Client: What is the starting design, and how does it sit on its target?

Consultant: It is a 68-residue minibinder against extracellular globin-4 from Oligochaeta. Structures and outcomes here are all computed, and none has been tested by experiment.

Client: The target sequence is: ADDEDCCSYEDRREIRHIWDDVWSSSFTDRRVAIVRAVFDDLFKHYPTSKALFERVKIDEPESGEFKSHLVRVANGLDLLINLLDDTLVLQSHLGHLADQHIQRKGVTKEYFRGIGEAFARVLPQVLSCFNVDAWNRCFHRLVARIAKDLP

The starting binder is: GLRKLMKDLVKLLKDVKDPTPEEVIKILEDNGYDLEEVRKELEKNGYLPDEVYQFIEALSYKDAFFPN

Predicted starting complex, target first:
């Protein structure tokens, strides 16, 4: 039953509450800090993925370019979470993101799994009573569509 | 706010193939958006001020997880 309820109605409600706690911080600094920690975790466990961030100046992690990327990821994820109940709109947007990533050299399903693992390690450290299983089911649904045609 | 803006953009762009920055701006203008207010909302949410590519990144193809 749980496996067949990937990102269920109850999971989506849980995810919105979890993410609203992150988002309701009135400043972008918390959003940026969380995403920065996620990418730090990704780079620690998948060091080769770091090469995919040269355009955003990963070697200057305090640069405006890298901070802007963190902002874009945080805001993009917020959009996906808020679309979880808008199935047709969500699928259209996921297809768009899939097209973006298939065009980028070196992006793989494994790296998307790595981002998922990074969120699962980071979010419990900063959120009380974090439901990692609900997060993983919903995040996996989103990522599976985005990474569908990746190597 | 930002959530409404981004949801509106997804809906407006869902049938548009390969939108250029100019096309995104035109679609926003044609649908009654005040571009100065859009820019200010993006800046409030951490986007860098006063850059056309920032606007493009917020509105078209720059919300990817892997940026290269």

Which parts touch?

Consultant: The binder's first helix lays Met6 and Val10 against target Leu79, with salt bridges from Arg3 and Lys7 nearby. Its tail puts Phe65, Phe66 and Pro67 into a largely hydrophobic pocket lined by target Phe53, Val73, Phe112 and Ile115. Each step is compared with the incumbent, the best design so far.

Client: Does Gly46→Ala/Leu48→Phe/Glu57→Asp improve predicted binding?

Consultant: No, it is predicted to bind worse. All three positions only graze the target beforehand, yet the variant has no reliable placement. Ala may restrict a loop that needs glycine's flexibility, but the contacts don't identify a cause.

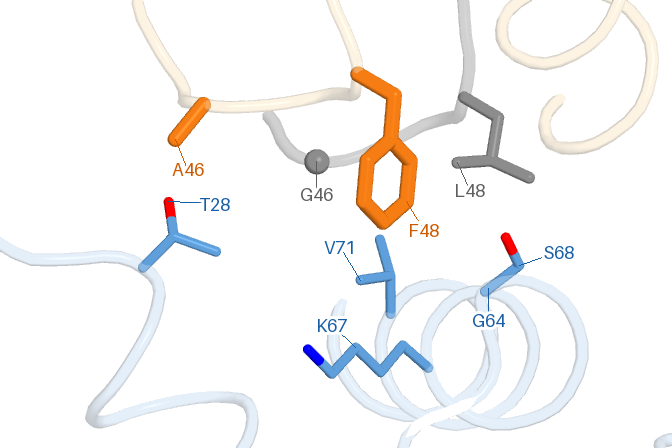
Leu48→Phe and Gly46→Ala near target Thr28, Ser68 and Val71, with old side chains gray, new ones orange and target residues blue. Each close-up shows one of several predicted models, with close polar atoms joined by dashes; only those that persist from model to model count as bonds in the text.

Client: True or false: with Met6→Trp/Phe66→Leu/Pro67→Lys, predicted binding falls below the incumbent's.

Consultant: True, it is expected to bind far less well, and its position becomes uncertain. Binder Phe66 and Pro67 normally pack against target Phe53 and its neighbors. Shrinking one and charging the other plausibly spoils that fit, though the bulky Trp6 could contribute.

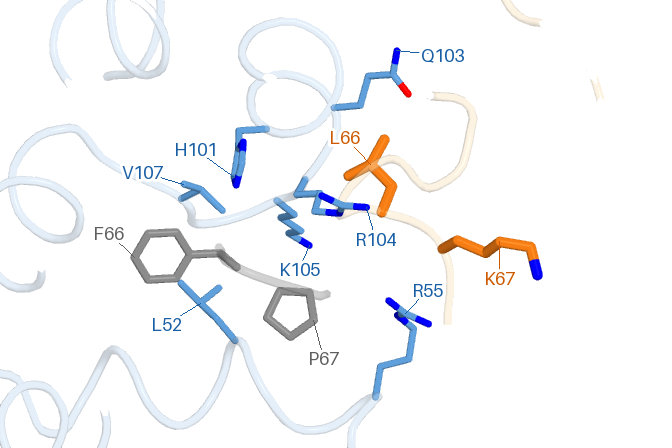
Phe66→Leu and Pro67→Lys, laid onto the earlier pose, near target Leu52, Arg55, His101 and Val107.

Client: Is Asp63→Tyr/Ala64→Thr/Pro67→Trp worth pursuing?

Consultant: Not for predicted binding, which is about unchanged. The pose shifts, and binder Trp67 meets target Phe112 in place of proline's partners Phe53, Val56 and His69. Tyr63 and Thr64 make little contact, and the binder's Phe65 loses backbone hydrogen bonds. The new aromatic packing may offset those losses.

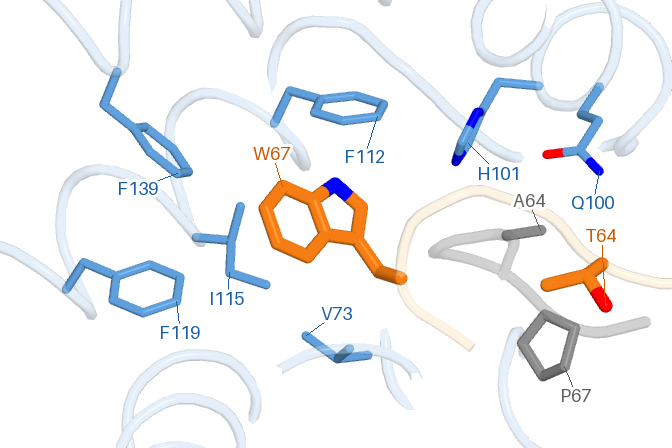
Pro67→Trp and Ala64→Thr, with the old binder laid onto the new pose, near target Gln100, His101 and Phe112.

Client: Does Met6→Thr bind more tightly in the predictions?

Consultant: No, modelled binding is weaker, with no dependable pose. Binder Met6 rests on target Leu79, and a short, polar threonine probably cannot replace that hydrophobic contact.

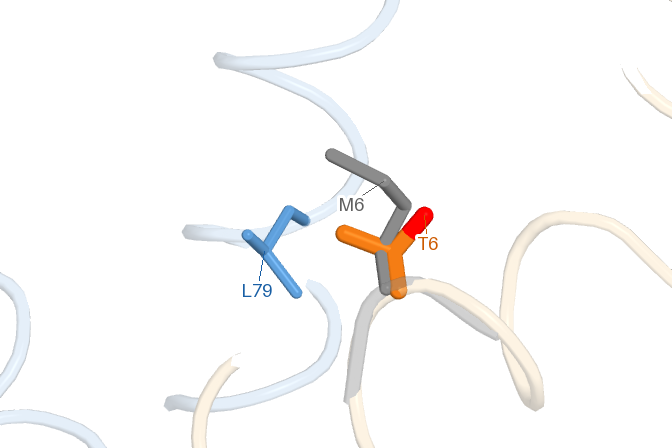
Met6→Thr beside target Leu79.

Client: Does Gln54→Ala/Tyr61→His weaken or strengthen the predicted association?

Consultant: It strengthens it greatly in the predictions, and this becomes the incumbent. The pose shifts. Binder Tyr61 leaned on target His96, whereas His61 also packs against His93, Leu97 and Gln100 and hydrogen-bonds to His93. Binder Ala54 brushes target Val71 and Asn75, where Gln had no steady contact. The smaller residue may permit closer seating, but neither substitution is isolated.

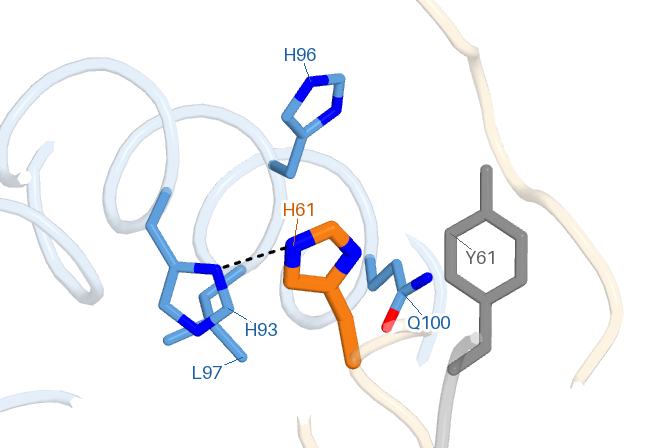
Tyr61→His beside target His93, His96, Leu97 and Gln100.

Client: Does Asn45→Glu/Glu51→Ala reduce predicted affinity?

Consultant: Yes, predicted affinity drops sharply, and no trustworthy pose remains. Binder Glu51 forms a salt bridge with target Arg31, which alanine cannot make. That is a plausible cause, although Asn45, whose backbone bonds to target Trp23, changes too.

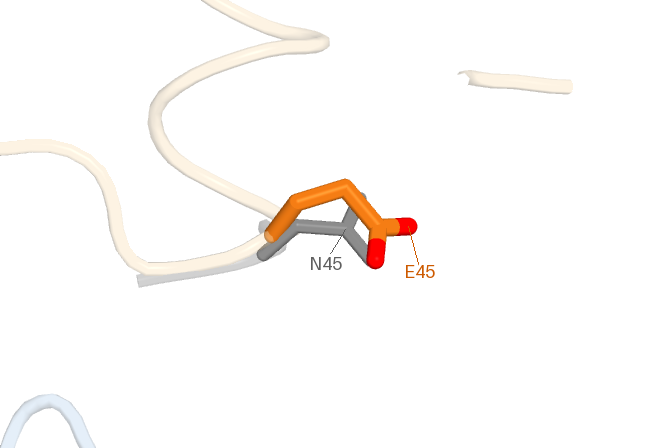
Asn45→Glu, with no target residue close enough to be drawn.

Client: Does Asn45→Ile/His61→Asp/Pro67→Glu make for better predicted binding?

Consultant: No, it is modelled as far worse. Binder Ile45 keeps the backbone bond to target Trp23, but Asp61 gives up the packing around target His93 and Leu97, and Glu67 loses target Phe53. Carboxylates are probably poor replacements for rings on these surfaces.

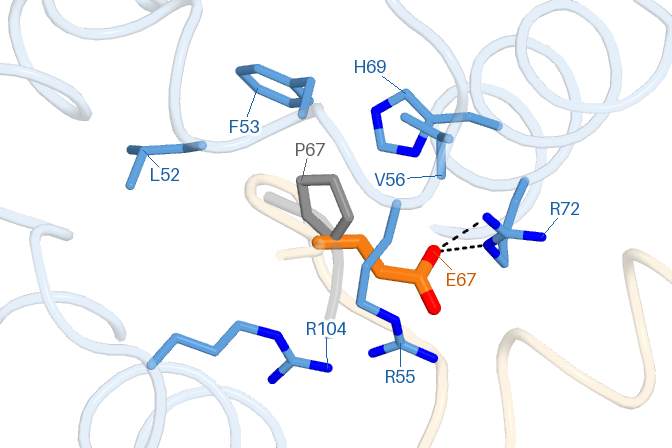
Pro67→Glu near target Phe53, Val56 and His69.

Client: True or false: Leu48→Ser/Ala58→Val/Ala64→Ser is expected to bind less well than the incumbent.

Consultant: False, predicted binding improves, and all three carry forward. Binder Val58 packs against target Arg72, Asn75, Gly76 and Leu79, where alanine made only glancing contact. Both serines touch lightly, like their predecessors. Valine filling a gap is an appealing explanation, though untested alone.

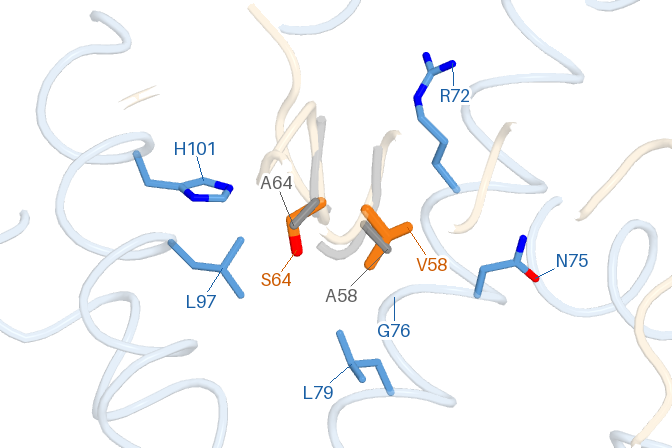
Ala58→Val and Ala64→Ser near target Arg72, Gly76, Leu79 and His101.

Client: Is Asp18→Glu/Leu59→Arg worth pursuing?

Consultant: No, it is predicted to bind far worse. Binder Glu18 stays peripheral, while Arg59 trades a light touch on target Leu79 for hydrogen bonds to His93 and His96. Binder Val10 loses target Leu83. The contacts don't readily explain so large a drop, though burying arginine's charge may be costly.

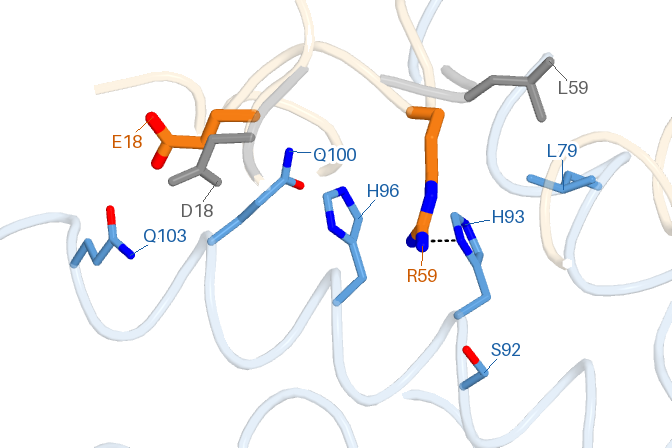
Leu59→Arg and Asp18→Glu near target His93, His96 and Gln103.

Client: Is His61→Tyr predicted to bind more tightly?

Consultant: Yes, modelled binding is tighter, making this the incumbent. The restored tyrosine keeps histidine's packing on target His93, His96, Leu97 and Gln100 and adds a backbone bond to Arg104. Binder Ser64 also gains a backbone bond to target His101. This hints that Ala54 drove the earlier gain, although the surrounding sequence has since changed.

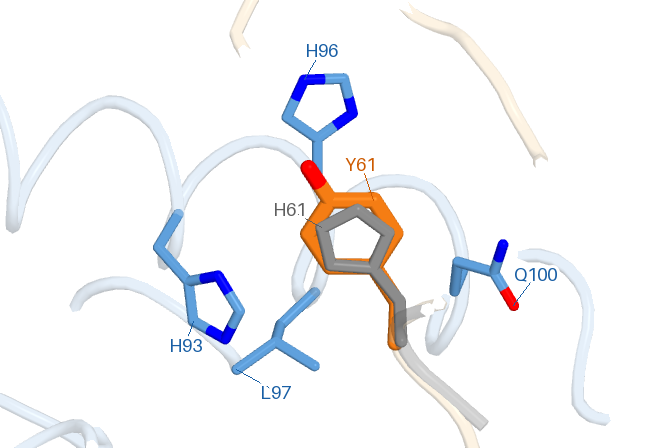
His61→Tyr beside target His93, His96, Leu97 and Gln100.

Client: Does Lys11→Arg/Val16→Thr/Asp63→Glu strengthen or weaken the modelled association?

Consultant: It weakens it, by prediction. Binder Asp63 hydrogen-bonds to target His69 and forms a salt bridge with Arg72, while Glu63 only packs on Gly76. Binder Arg11 loosens the contact with target Val89, and position 16 stays marginal. Glutamate may be too long for aspartate's niche.

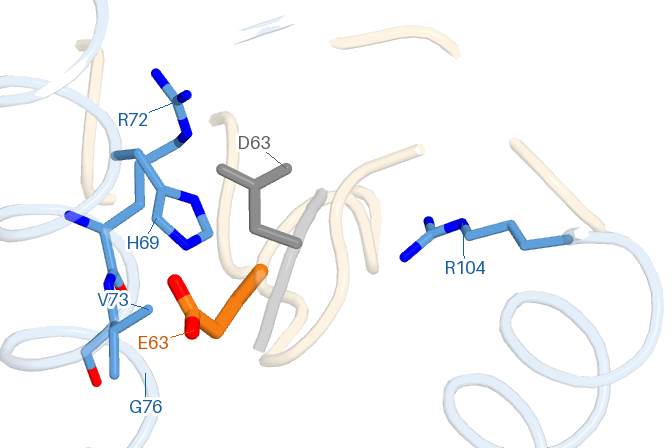
Asp63→Glu near target His69, Arg72 and Gly76.

Client: Does Tyr61→Trp lower the computed affinity?

Consultant: Yes, predicted affinity falls. Tryptophan gains a hydrogen bond to target His93 but loses the Gln100 packing and the backbone bond to Arg104. Binder Asp63 also loses its bond to target His69. With histidine also trailing tyrosine, the site seems to favor an intermediate ring size.

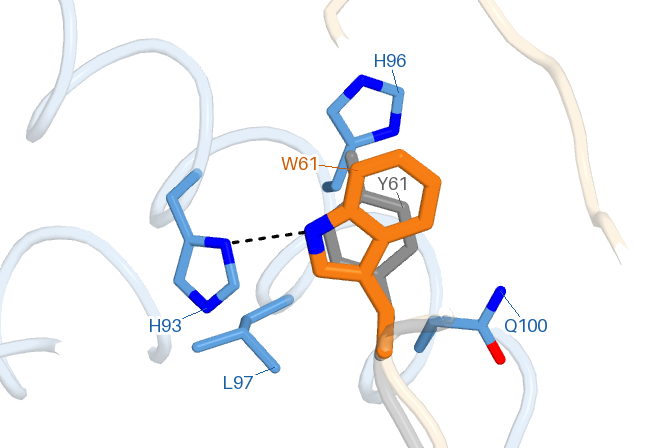
Tyr61→Trp beside target His93, His96, Leu97 and Gln100.

Client: Does Val10→Ile/Phe66→Ile improve predicted binding?

Consultant: No, it is expected to bind worse. Binder Ile10 loses target Leu83. Ile66 keeps most of phenylalanine's partners but no longer packs on target His101, despite gaining a backbone bond to it. Shape probably matters as well as hydrophobicity, at one position or both.

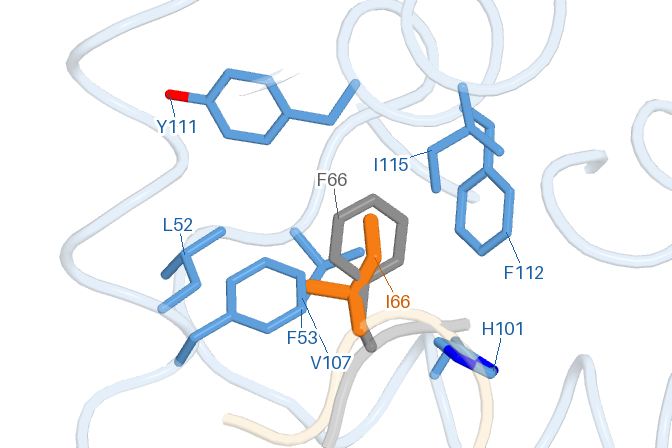
Phe66→Ile among target Leu52, Phe53, His101 and Tyr111.

Client: True or false: with Phe65→Leu, predicted binding no longer matches the incumbent's.

Consultant: True, it is modelled to bind less well. Leucine keeps target Phe112 and Ile115 but loses Val73, Phe139, Val143 and the backbone bond to His69. It seems too small to fill the pocket.

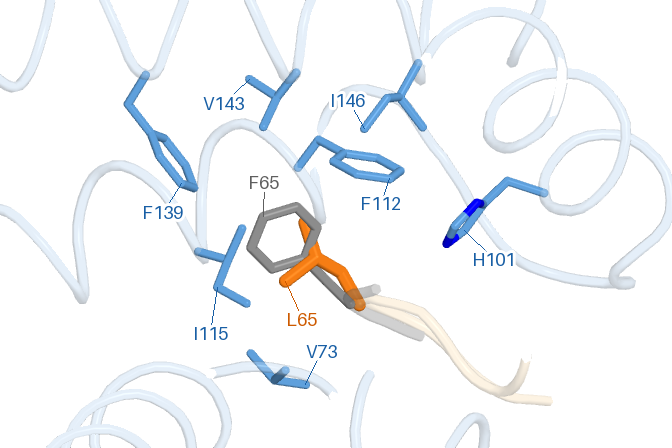
Phe65→Leu among target Val73, Phe112, Phe139 and Val143.

Client: Is Lys7→Tyr/Ser60→Asn/Phe65→Tyr worth pursuing?

Consultant: No, predicted binding is far worse. The pose shifts, binder Tyr7 replaces a salt bridge to target Asp86 with a hydrogen bond, and Asn60 makes no lasting contact. Binder Tyr65 loses target Phe139 and Val143, perhaps because its hydroxyl is unwelcome in that oily interior.

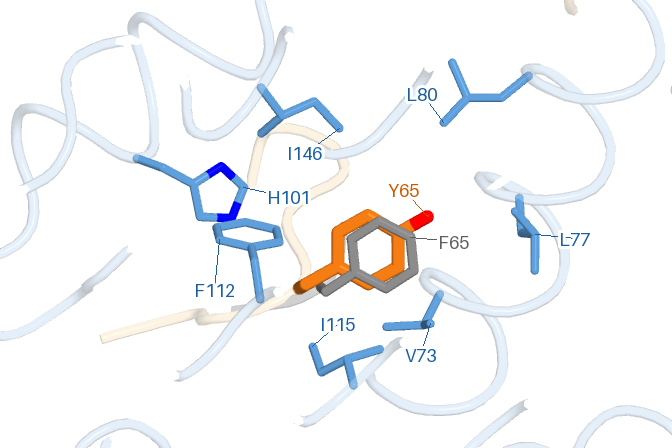
Phe65→Tyr among target Val73, Leu77, Phe112 and Ile115.

Client: Is Ser48→Asp/Glu57→Asp/Phe65→Thr predicted to bind more tightly?

Consultant: No, modelled binding is much weaker, and the binder cannot be placed reliably. Threonine removes the pocket-filling ring, and shortening binder Glu57 may break its salt bridge with target Arg72. Binder Ser48 had little contact to lose.

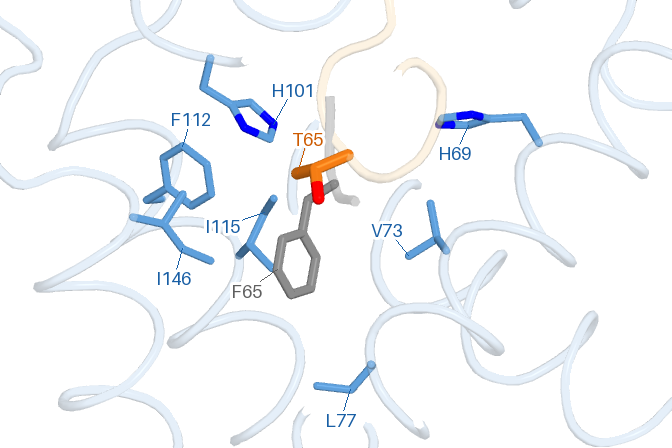
Phe65→Thr near target Val73, Phe112 and Ile115.

Client: Does Ser48→Lys/Asp63→Asn/Pro67→Val weaken or strengthen the predicted association?

Consultant: The prediction is that it weakens it. Binder Lys48 gains a salt bridge with target Asp29, but neutral Asn63 leaves target His69 and Arg72 for His93 and Leu97. Binder Val67 loses target Phe53 and His69. Together with the glutamate variant, this suggests that position 63 needs both charge and short reach.

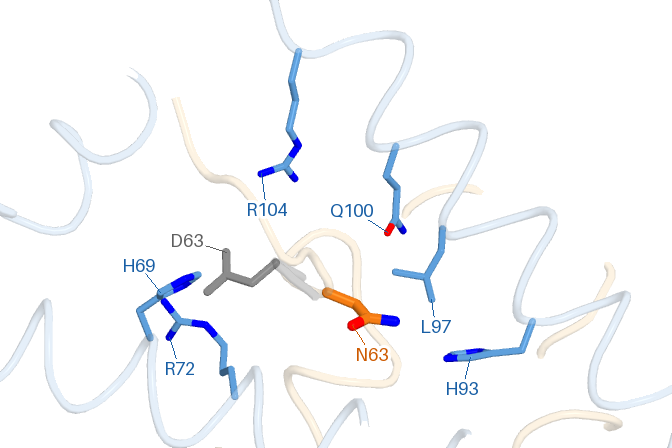
Asp63→Asn near target His69, Arg72, His93 and Leu97.

Client: Does Asn45→Glu/Pro67→Leu/Asn68→Gln reduce predicted affinity?

Consultant: Yes, computed affinity falls steeply. Binder Glu45 loses the backbone bond to target Trp23, and Leu67 exchanges target Val56 and His69 for Phe112. Binder Gln68 bonds to target Arg104 instead of Arg55 and Gln100. The tail appears rearranged, but the blame can't be divided.

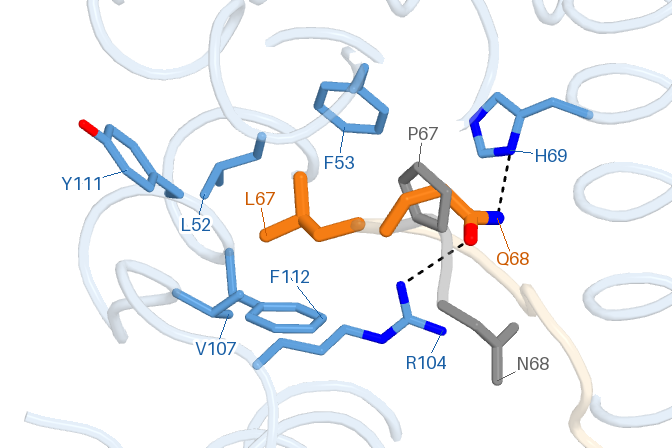
Pro67→Leu and Asn68→Gln, with the old binder laid onto the new pose, near target Phe53, Arg104 and Phe112.

Client: Does Lys14→Leu/Phe65→Leu improve predicted binding?

Consultant: No, it is expected to bind far worse. Binder Leu65 again misses target Phe139 and Val143. Leu14 keeps the backbone bond to target His96 and adds packing on Ser92. The drop exceeds that of Phe65→Leu alone, suggesting Leu14 adds a cost that its own contacts don't explain.

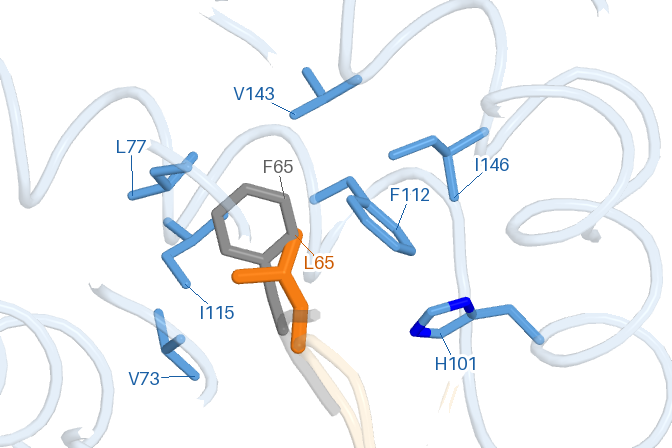
Phe65→Leu near target Val73, Phe112, Ile115 and Val143.

Client: Which design comes out best overall?

Consultant: The one carrying Leu48→Ser/Gln54→Ala/Ala58→Val/Ala64→Ser, with Tyr61 restored. It is predicted to bind far better than the start, with a confidently modelled interface. Its sequence is: GLRKLMKDLVKLLKDVKDPTPEEVIKILEDNGYDLEEVRKELEKNGYSPDEVYAFIEVLSYKDSFFPN

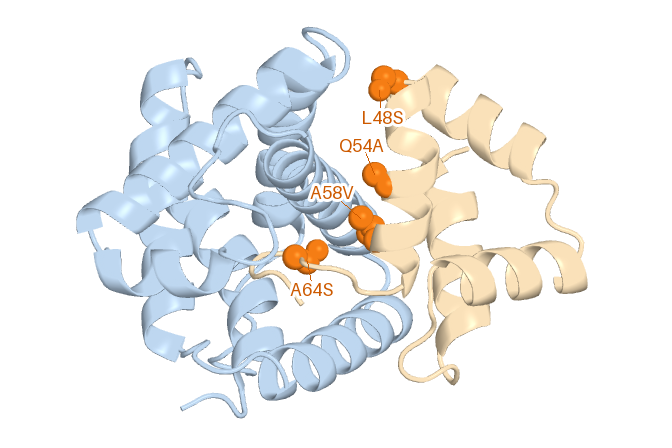
The final complex, with the target pale blue, the binder pale orange and side chains that differ from the start as orange spheres.

Client: What does this target want from a binder?

Consultant: The predictions favor phenylalanines at binder positions 65 and 66 to fill the hydrophobic pocket, with Pro67 beside them and Tyr61 against target His93 and His96. They favor hydrophobic Met6, Val10 and Val58 around target Leu79, and a small residue at 54. Binder Asp63 and Glu57 pair with target Arg72, binder Glu51 with target Arg31, and binder Lys7 with target Asp86.

The clearest things to avoid, from single substitutions, are threonine at 6, tryptophan at 61 and leucine at 65. Combined substitutions also argue against polar groups at 65, charges at 59, 61 or 67, and lengthening or neutralizing Asp63. Extra hydrogen bonds do not appear to make up for lost packing.